# Side-chain swaps in a minibinder for a Roseovarius putative acetyltransferase

The target is a putative acetyltransferase from Roseovarius.

Target sequence: MSLRSAKLWHLPQLLHVLWANTRLSPVQARSKFTDAALMLRCVRRGWVWLAKEGDGFLVRDSARVHALYVHPKAQGRGTGQRLMQDTQARTDQLELWVQQDNQRAIRFYEALGFTEVARTDGHGNDEKQPDICMRWQASTGTL

Starting binder sequence: DDDDDELTEEELEYLVEILIDMFGIDFGNEDDLTEFIKELLKVFRPPDLSPEEIKKLAKEVAKEFIANKGGKDDAIKFLVEMILKELQ

In silico complex, binder last:
Amino acid sequence: MSLRSAKLWHLPQLLHVLWANTRLSPVQARSKFTDAALMLRCVRRGWVWLAKEGDGFLVRDSARVHALYVHPKAQGRGTGQRLMQDTQARTDQLELWVQQDNQRAIRFYEALGFTEVARTDGHGNDEKQPDICMRWQASTGTL
Amino acid sequence: DDDDDELTEEELEYLVEILIDMFGIDFGNEDDLTEFIKELLKVFRPPDLSPEEIKKLAKEVAKEFIANKGGKDDAIKFLVEMILKELQ
Repeated sequence: MSLRSAKLWHLPQLLHVLWANTRLSPVQARSKFTDAALMLRCVRRGWVWLAKEGDGFLVRDSARVHALYVHPKAQGRGTGQRLMQDTQARTDQLELWVQQDNQRAIRFYEALGFTEVARTDGHGNDEKQPDICMRWQASTGTL
Repeated sequence: DDDDDELTEEELEYLVEILIDMFGIDFGNEDDLTEFIKELLKVFRPPDLSPEEIKKLAKEVAKEFIANKGGKDDAIKFLVEMILKELQ
């Protein structure tokens, strides 16, 4: 499986995946219309990478991974791992934030070589929940 | 919100079209159209209006559109024009 840079015509599929995941996280304060406008802006900026099958996407600005979503019906097929591994092959460092109580996500990122580098108590994020920052670095060779 | 990139008219038209398609809006159903317009106003107009005022405006706009018997393309242009005018 390879990633493709998402184009504006992929927006319906991106929102389908996103909203399938937000039903699993009902504390979102934003409307679906706000999500759609935000996703369009991310696609315009070139930040969105779509799995070839269209069942997952990753949002990345340089080293910062803002989001990784896989459609619930496609979970367990390694799509999230392949999305992240292909992203890791394209850069030498990544960072992301994950909620402290999301142990499944934390273990997923740890298995991909991320480690915790910082925490917040939640006062500085939109959900007002404690987050941790996880970082991955590629194995470097002698230059 | 730090994300203040403004959408172009063409981008807004495309976004409205996608939302219409994904929600399956029935342009002959006043309640469907009212709810859709209400959600658009929440996103694209800063909420200096109360939720009740937004619903009343959405209902008035939906009634006007239905009275004009427009189709999907007419709805997109009408709603985009409404959003751009209300943002001024």

All structures and binding effects here come from computer modelling, and none has been measured.

## Helix 1, helix 2 and the target's Phe33

Is Glu11Phe+Tyr14Phe+Val43Phe, made in the starting binder, deleterious to binding?

Prediction: Yes, severely, so the starting design remains the template, the best design so far. In it, binder Glu11 forms a salt bridge with target Arg44, binder Tyr14 hydrogen-bonds to the backbone of target Leu8, and binder Val43 rests on target Phe33. Phenylalanine's side chain can make neither polar interaction, which may matter, but the candidate has no reliable bound structure to confirm this.

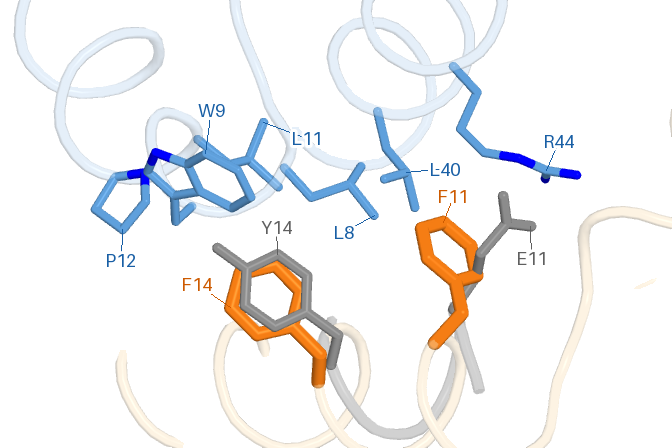
Tyr14Phe and Glu11Phe near target Leu8, Leu11, Leu40 and Arg44, with old side chains gray, new ones orange and target residues blue. Only one of the repeated predictions is pictured each time, with dashes for its possible hydrogen bonds; the text follows the consensus of the predictions, so the two can differ.

Could Phe23Tyr+Glu39Val weaken the interaction with the target?

Prediction: Yes, it likely does. The template's Phe23, on helix 1, lies against target Trp19, Lys32 and Phe33, and its Glu39, on helix 2, also meets that Phe33. A ring lengthened by a hydroxyl may fit poorly here, but the candidate's placement is uncertain and either swap could be responsible.

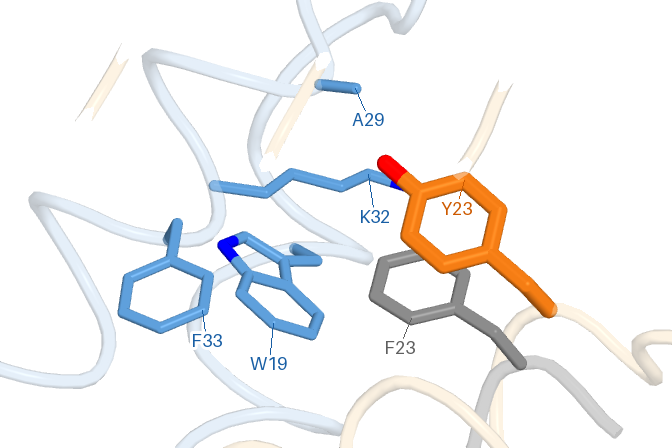
Phe23Tyr beside target Trp19, Lys32 and Phe33.

Does Phe23Gln cost us anything in binding?

Prediction: No, it gains binding and becomes the template. Of the ring's former partners, Gln23 keeps only target Lys32. Binder Leu15 now reaches target Phe33 and binder Leu19 reaches target Trp19 and Lys32, while binder Phe36 and Glu39 lose touch with that Phe33. A flexible, polar side chain plausibly suits the lysine's surroundings and lets helix 1 settle differently.

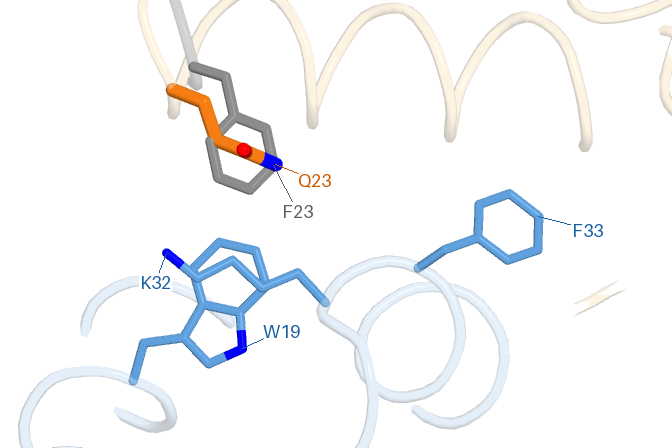
Phe23Gln beside target Trp19, Lys32 and Phe33.

Would Glu6Ala+Leu12Ala+Leu15Lys make a stronger or a weaker candidate?

Prediction: Much weaker, it seems, with no dependable bound structure. The template's Glu6 only grazes target Arg44, but its Leu12 touches target Phe33 and its Leu15 nestles among target Phe33, Ala36, Ala37 and Leu40. Burying a lysine's charge in that nonpolar patch is probably costly, and shortening Leu12 may add to the loss.

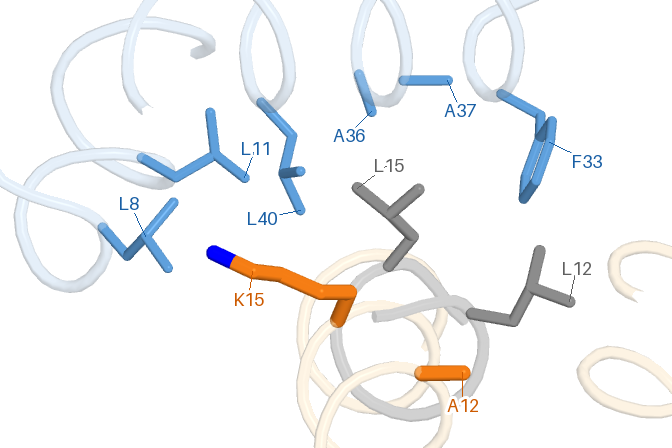
Leu15Lys and Leu12Ala, overlaid on the earlier design's pose, near target Phe33, Ala36, Ala37 and Leu40.

Is my colleague right that Tyr14Ile+Gln23Asn binds more poorly than the template?

Prediction: Yes, far more poorly. Isoleucine at binder position 14 cannot make tyrosine's hydrogen bond to target Leu8, and the shorter asparagine may fall short of target Lys32. No convincing complex emerges, so both explanations are conjecture.

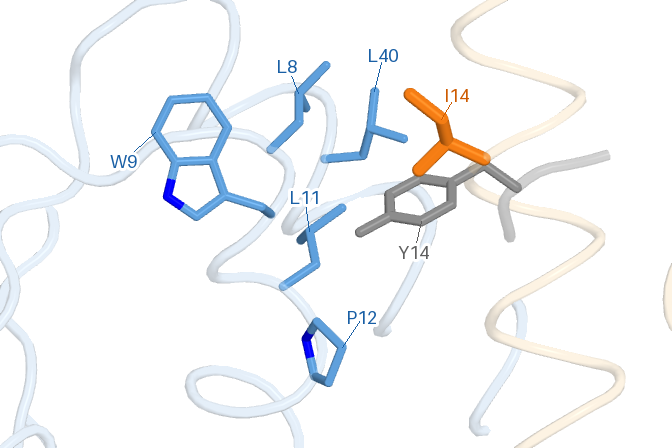
Tyr14Ile near target Leu8, Leu11 and Pro12.

## The periphery and the middle of helix 1

What does Pro51Asp do to the strength of the complex?

Prediction: It weakens it. Binder position 51 lies in helix 3, where neither residue makes lasting contact with the target. Even so, binder Leu15 loses target Phe33 and binder Leu19 loses target Trp19. The effect may travel through the binder's fold, but the contacts do not show how.

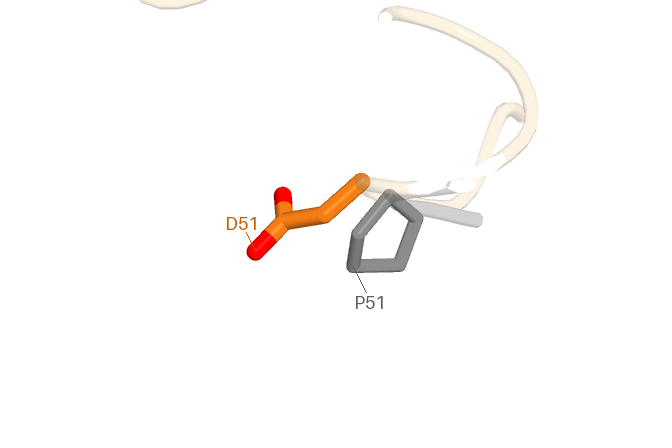
Pro51Asp, with the old binder overlaid on the new pose and no target residue near enough to draw.

Is Asp4Glu+Glu6Gln+Leu19Phe deleterious to binding?

Prediction: Yes, it is. Binder positions 4 and 6, in the opening loop, only skim the target before and after. Binder Phe19 keeps leucine's partners, target Trp19, Lys32 and Phe33, and binder Val16 gains contact with that Phe33. These contacts do not explain the decline, though a rigid ring may fit less comfortably than leucine.

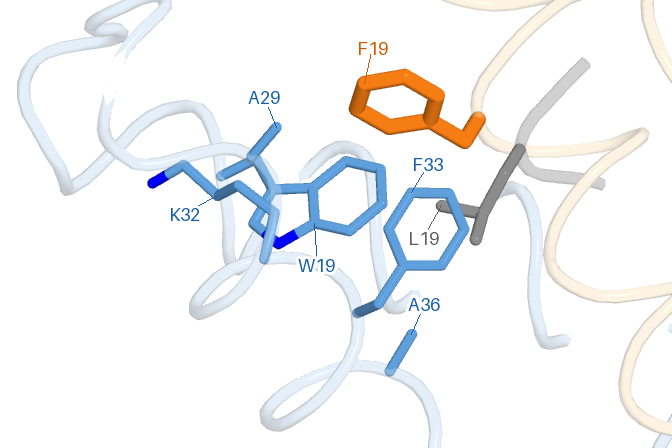
Leu19Phe among target Trp19, Lys32, Phe33 and Ala36.

Could Asp4Arg+Glu11Lys+Leu19Arg weaken the interaction?

Prediction: Yes, likely by a lot, and the bound arrangement becomes unclear. The template's Asp4 lies near target Arg44 and Arg45, and its Glu11 pairs with that Arg44, so reversing their charges should bring repulsion. Binder Arg19 also puts positive charge where leucine meets target Trp19, Lys32 and Phe33. Any of these could contribute.

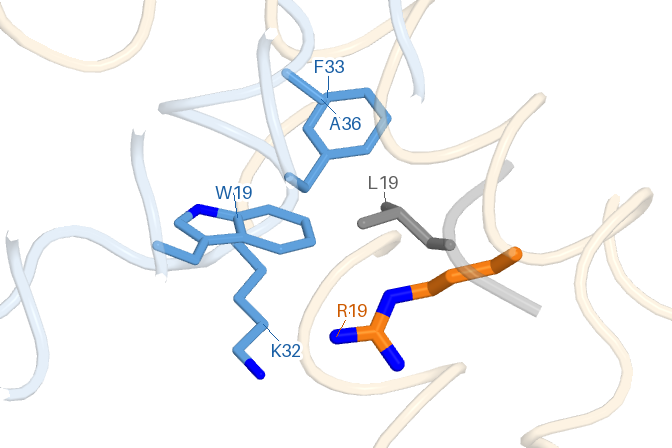
Leu19Arg, overlaid on the earlier design's pose, near target Trp19, Lys32 and Phe33.

Does Tyr14Arg+Gln23Glu+Phe44Tyr cost us any binding?

Prediction: Yes, a great deal is lost. Binder Arg14 brings a charge to where tyrosine lies against target Leu8 and Leu11, and binder Tyr44 adds a hydroxyl to a helix 2 ring that meets target Phe33. Both may be too polar for their neighbours, outweighing any attraction between binder Glu23 and target Lys32. The modelled complex is too uncertain to apportion blame.

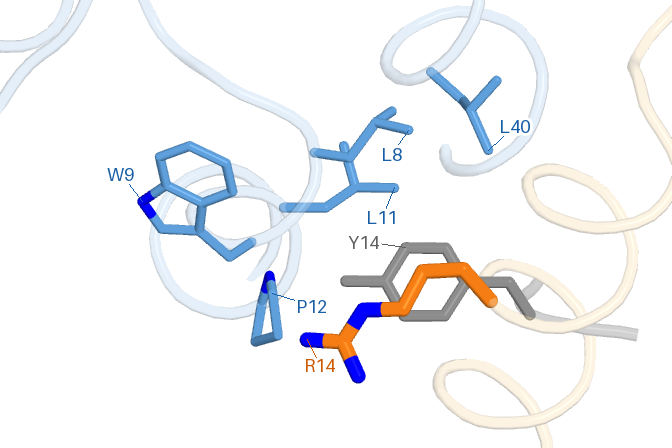
Tyr14Arg near target Leu8, Leu11 and Pro12.

Would Asp4Glu+Glu6Ile+Leu19Arg make a stronger or a weaker candidate?

Prediction: Far weaker, it seems, and it finds no settled position. Binder Glu11 is intact, and the loop swaps affect residues that merely brush the target's arginines. Suspicion therefore falls on binder Arg19, a charge beside target Lys32 and Phe33, although it is never tested alone.

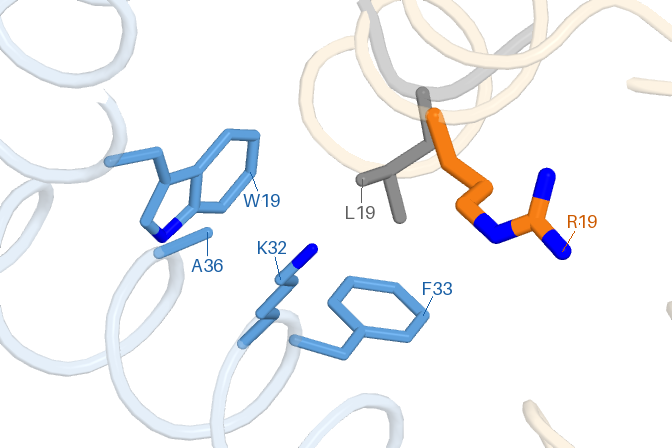
Leu19Arg beside target Trp19, Lys32, Phe33 and Ala36.

## The target's surface from Leu8 to Trp19

Is it true, as my colleague thinks, that Ile18Thr+Met22Ala+Glu81Arg binds more poorly than the template?

Prediction: Yes, by a wide margin. The template's Met22 spans target Pro12, Leu15, His16 and Trp19, whereas alanine reaches only that Trp19. Binder Thr18 just skims target Leu11 and Pro12, where isoleucine sits snugly, and binder position 81, in helix 4, stays clear of the target. Binder Tyr14 also loses its hydrogen bond, and binder Leu15 some of its packing. Shrinking neighbouring side chains together probably loosens helix 1, and new contacts with target Phe33 elsewhere do not compensate.

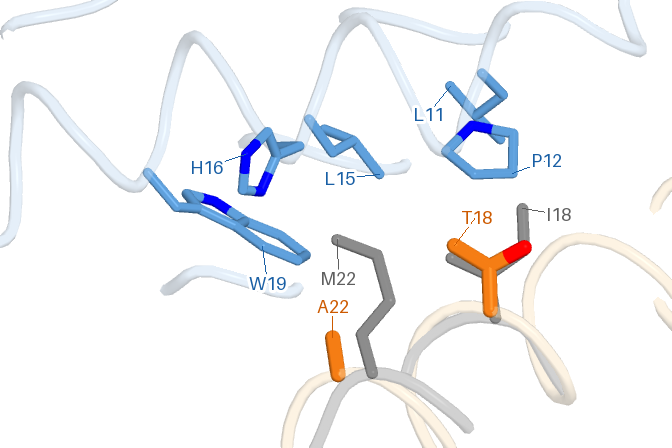
Met22Ala and Ile18Thr facing target Leu11, Pro12, Leu15, His16 and Trp19.

What does Leu7Tyr+Tyr14Val+Phe44Leu do to the strength of the complex?

Prediction: It strengthens it, and all three swaps join Gln23 in the template. Where the loop's Leu7 makes only glancing contact, binder Tyr7 lies on target Leu40 and hydrogen-bonds to target Arg41. Binder Val14 gives up the backbone hydrogen bond but still covers target Leu8 and Leu11, so that bond appears dispensable here. Binder Leu44 lets go of target Phe33, while binder Glu10 gains target Leu8. The new loop anchor may outweigh the losses, but no swap can be credited separately.

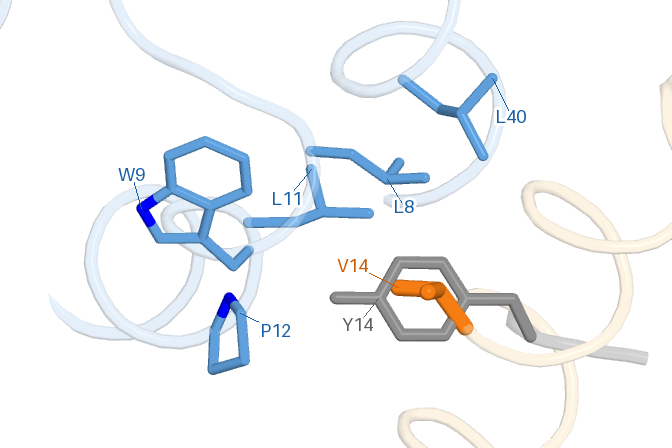
Tyr14Val near target Leu8, Leu11 and Leu40.

## Helix 2 and the far end of helix 1

Is Leu15Met+Val43Phe deleterious to binding?

Prediction: Yes, highly so, and no trustworthy complex results. The template's Leu15 sits against target Ala36, and its Val43 fits beside target Phe33, Thr34 and Ala37. Phenylalanine may be too bulky for that spot, as both candidates carrying it fare badly, though the longer methionine could also disturb the fit.

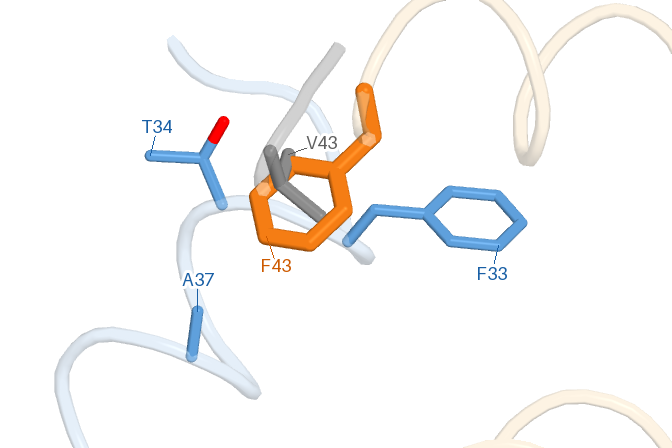
Val43Phe beside target Phe33, Thr34 and Ala37.

Could Asp3Tyr+Glu39Thr weaken the interaction?

Prediction: Yes, likely severely, leaving the binder's position in doubt. The template's Asp3 hydrogen-bonds through its backbone to target Arg44, and its Glu39 leans on target Phe33. Tyrosine could keep a backbone bond but removes a negative charge near the arginine. Threonine is short and branched, so it may miss the target's ring or unsettle helix 2.

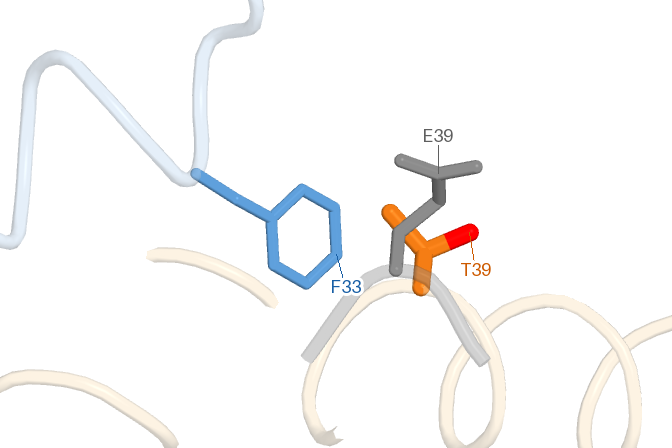
Glu39Thr next to target Phe33.

Does Ile18Thr+Phe27Ile cost us anything in binding?

Prediction: No, it gains binding, and both swaps enter the template. Binder Thr18 keeps target Leu11 and Pro12 but releases target Leu15, while binder Met22 gains target Pro12, Leu15 and His16. Binder Arg45 also no longer sits close to the like-charged target Arg41. The smaller threonine may make room for methionine, a benefit unavailable when it was paired with Met22Ala. Binder position 27, in a loop, has no stable target contact with either residue but could act indirectly.

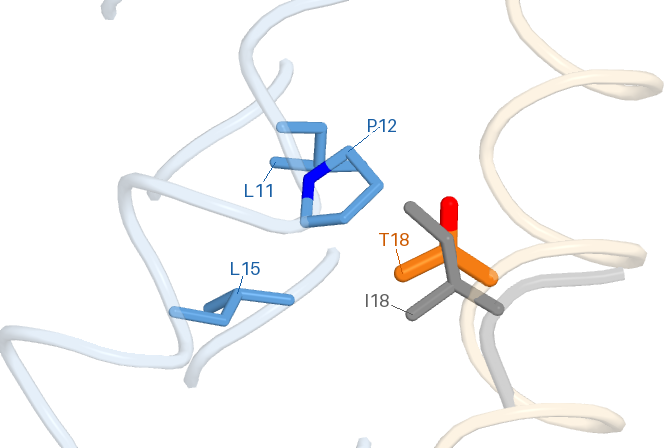
Ile18Thr near target Leu11, Pro12 and Leu15.

Would Val43Thr make a stronger or a weaker candidate?

Prediction: Neither; it seems equivalent, and the template keeps valine. Binder Thr43 holds on to target Phe33 but not Thr34, while binder Tyr7 adds packing against target Arg41. Threonine has nearly valine's shape, suggesting that size matters more than polarity here.

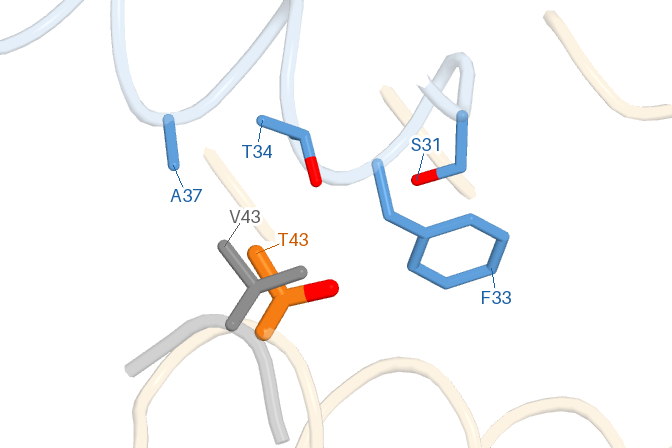
Val43Thr near target Ser31, Phe33, Thr34 and Ala37.

Is my colleague correct that Thr18Val+Met22Tyr+Val43Leu binds more poorly than the template?

Prediction: Yes, your colleague is right. Binder Tyr22 retains target His16 and Trp19 but loses target Pro12 and Leu15. Binder Val18 trades target Leu11 for Leu15, and binder Leu43 trades target Thr34 for Ala37. A flat ring probably follows this surface less well than flexible methionine, though the other swaps may share the blame.

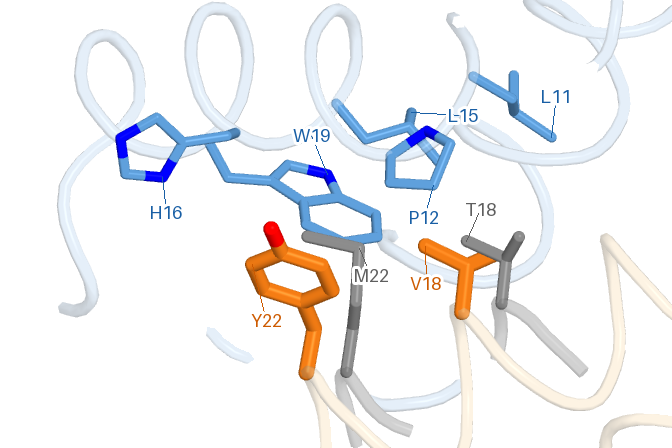
Met22Tyr and Thr18Val facing target Leu11, Pro12, Leu15, His16 and Trp19.

What does Met22Ile+Phe36Trp do to the strength of the complex?

Prediction: It weakens it. Binder Ile22 touches only target Trp19, giving up target Pro12, Leu15 and His16. Binder Trp36 meets target Phe33 as phenylalanine does, and binder Gln23 shifts from target Lys32 to that Phe33. Isoleucine's shorter reach is a plausible cause, but the larger ring on helix 2 cannot be ruled out.

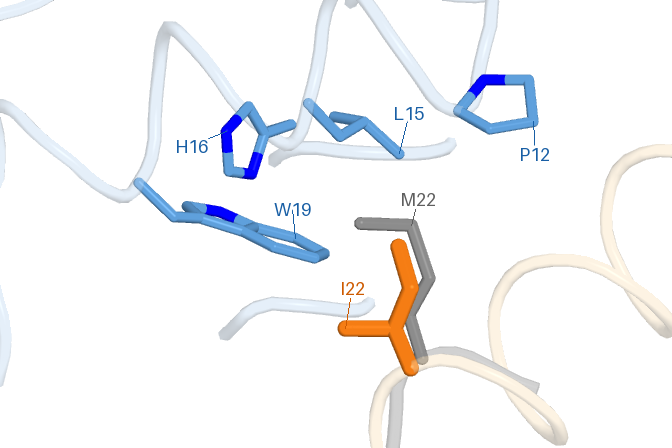
Met22Ile near target Pro12, Leu15, His16 and Trp19.

## The whole interface

The best design carries Leu7Tyr+Tyr14Val+Ile18Thr+Phe23Gln+Phe27Ile+Phe44Leu and is predicted to bind far better than the starting binder.

Final binder sequence: DDDDDEYTEEELEVLVETLIDMQGIDIGNEDDLTEFIKELLKVLRPPDLSPEEIKKLAKEVAKEFIANKGGKDDAIKFLVEMILKELQ

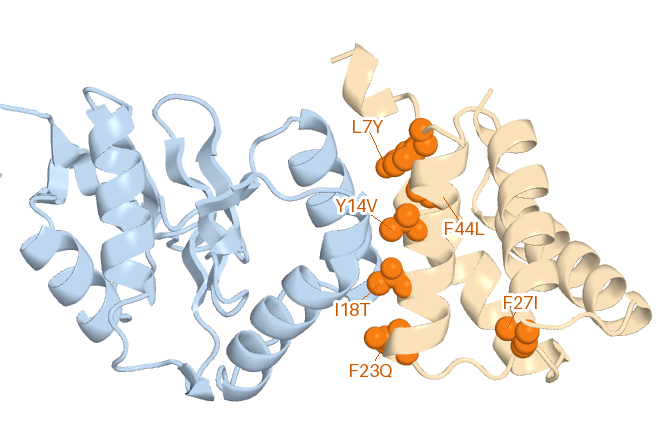
The final complex, with the target pale blue, the binder pale orange and the side chains that differ from the start as orange spheres.

The predictions favor a largely nonpolar face on binder helix 1: Val14 against target Leu8 and Leu11, Leu15 against target Ala36 and Leu40, and Leu19 against target Phe33 and Ala36. Further along, they favor a small Thr18 together with a long, flexible Met22 that stretches from target Pro12 to Trp19, then a neutral, polar Gln23 beside target Lys32. On helix 2, binder Phe36, Glu39, Leu40 and a compact valine or threonine at position 43 surround target Phe33. The target's arginines suit polar partners, with binder Glu11 pairing with target Arg44 and binder Tyr7 hydrogen-bonding to target Arg41.

Mostly on the evidence of combined swaps, the predictions disfavor positive charge at binder positions 11, 14, 15 and 19, aromatic rings at 19, 23 and 43, and replacing Met22 or Glu39. They also favor keeping binder Pro51 over aspartate, even though it lies away from the interface.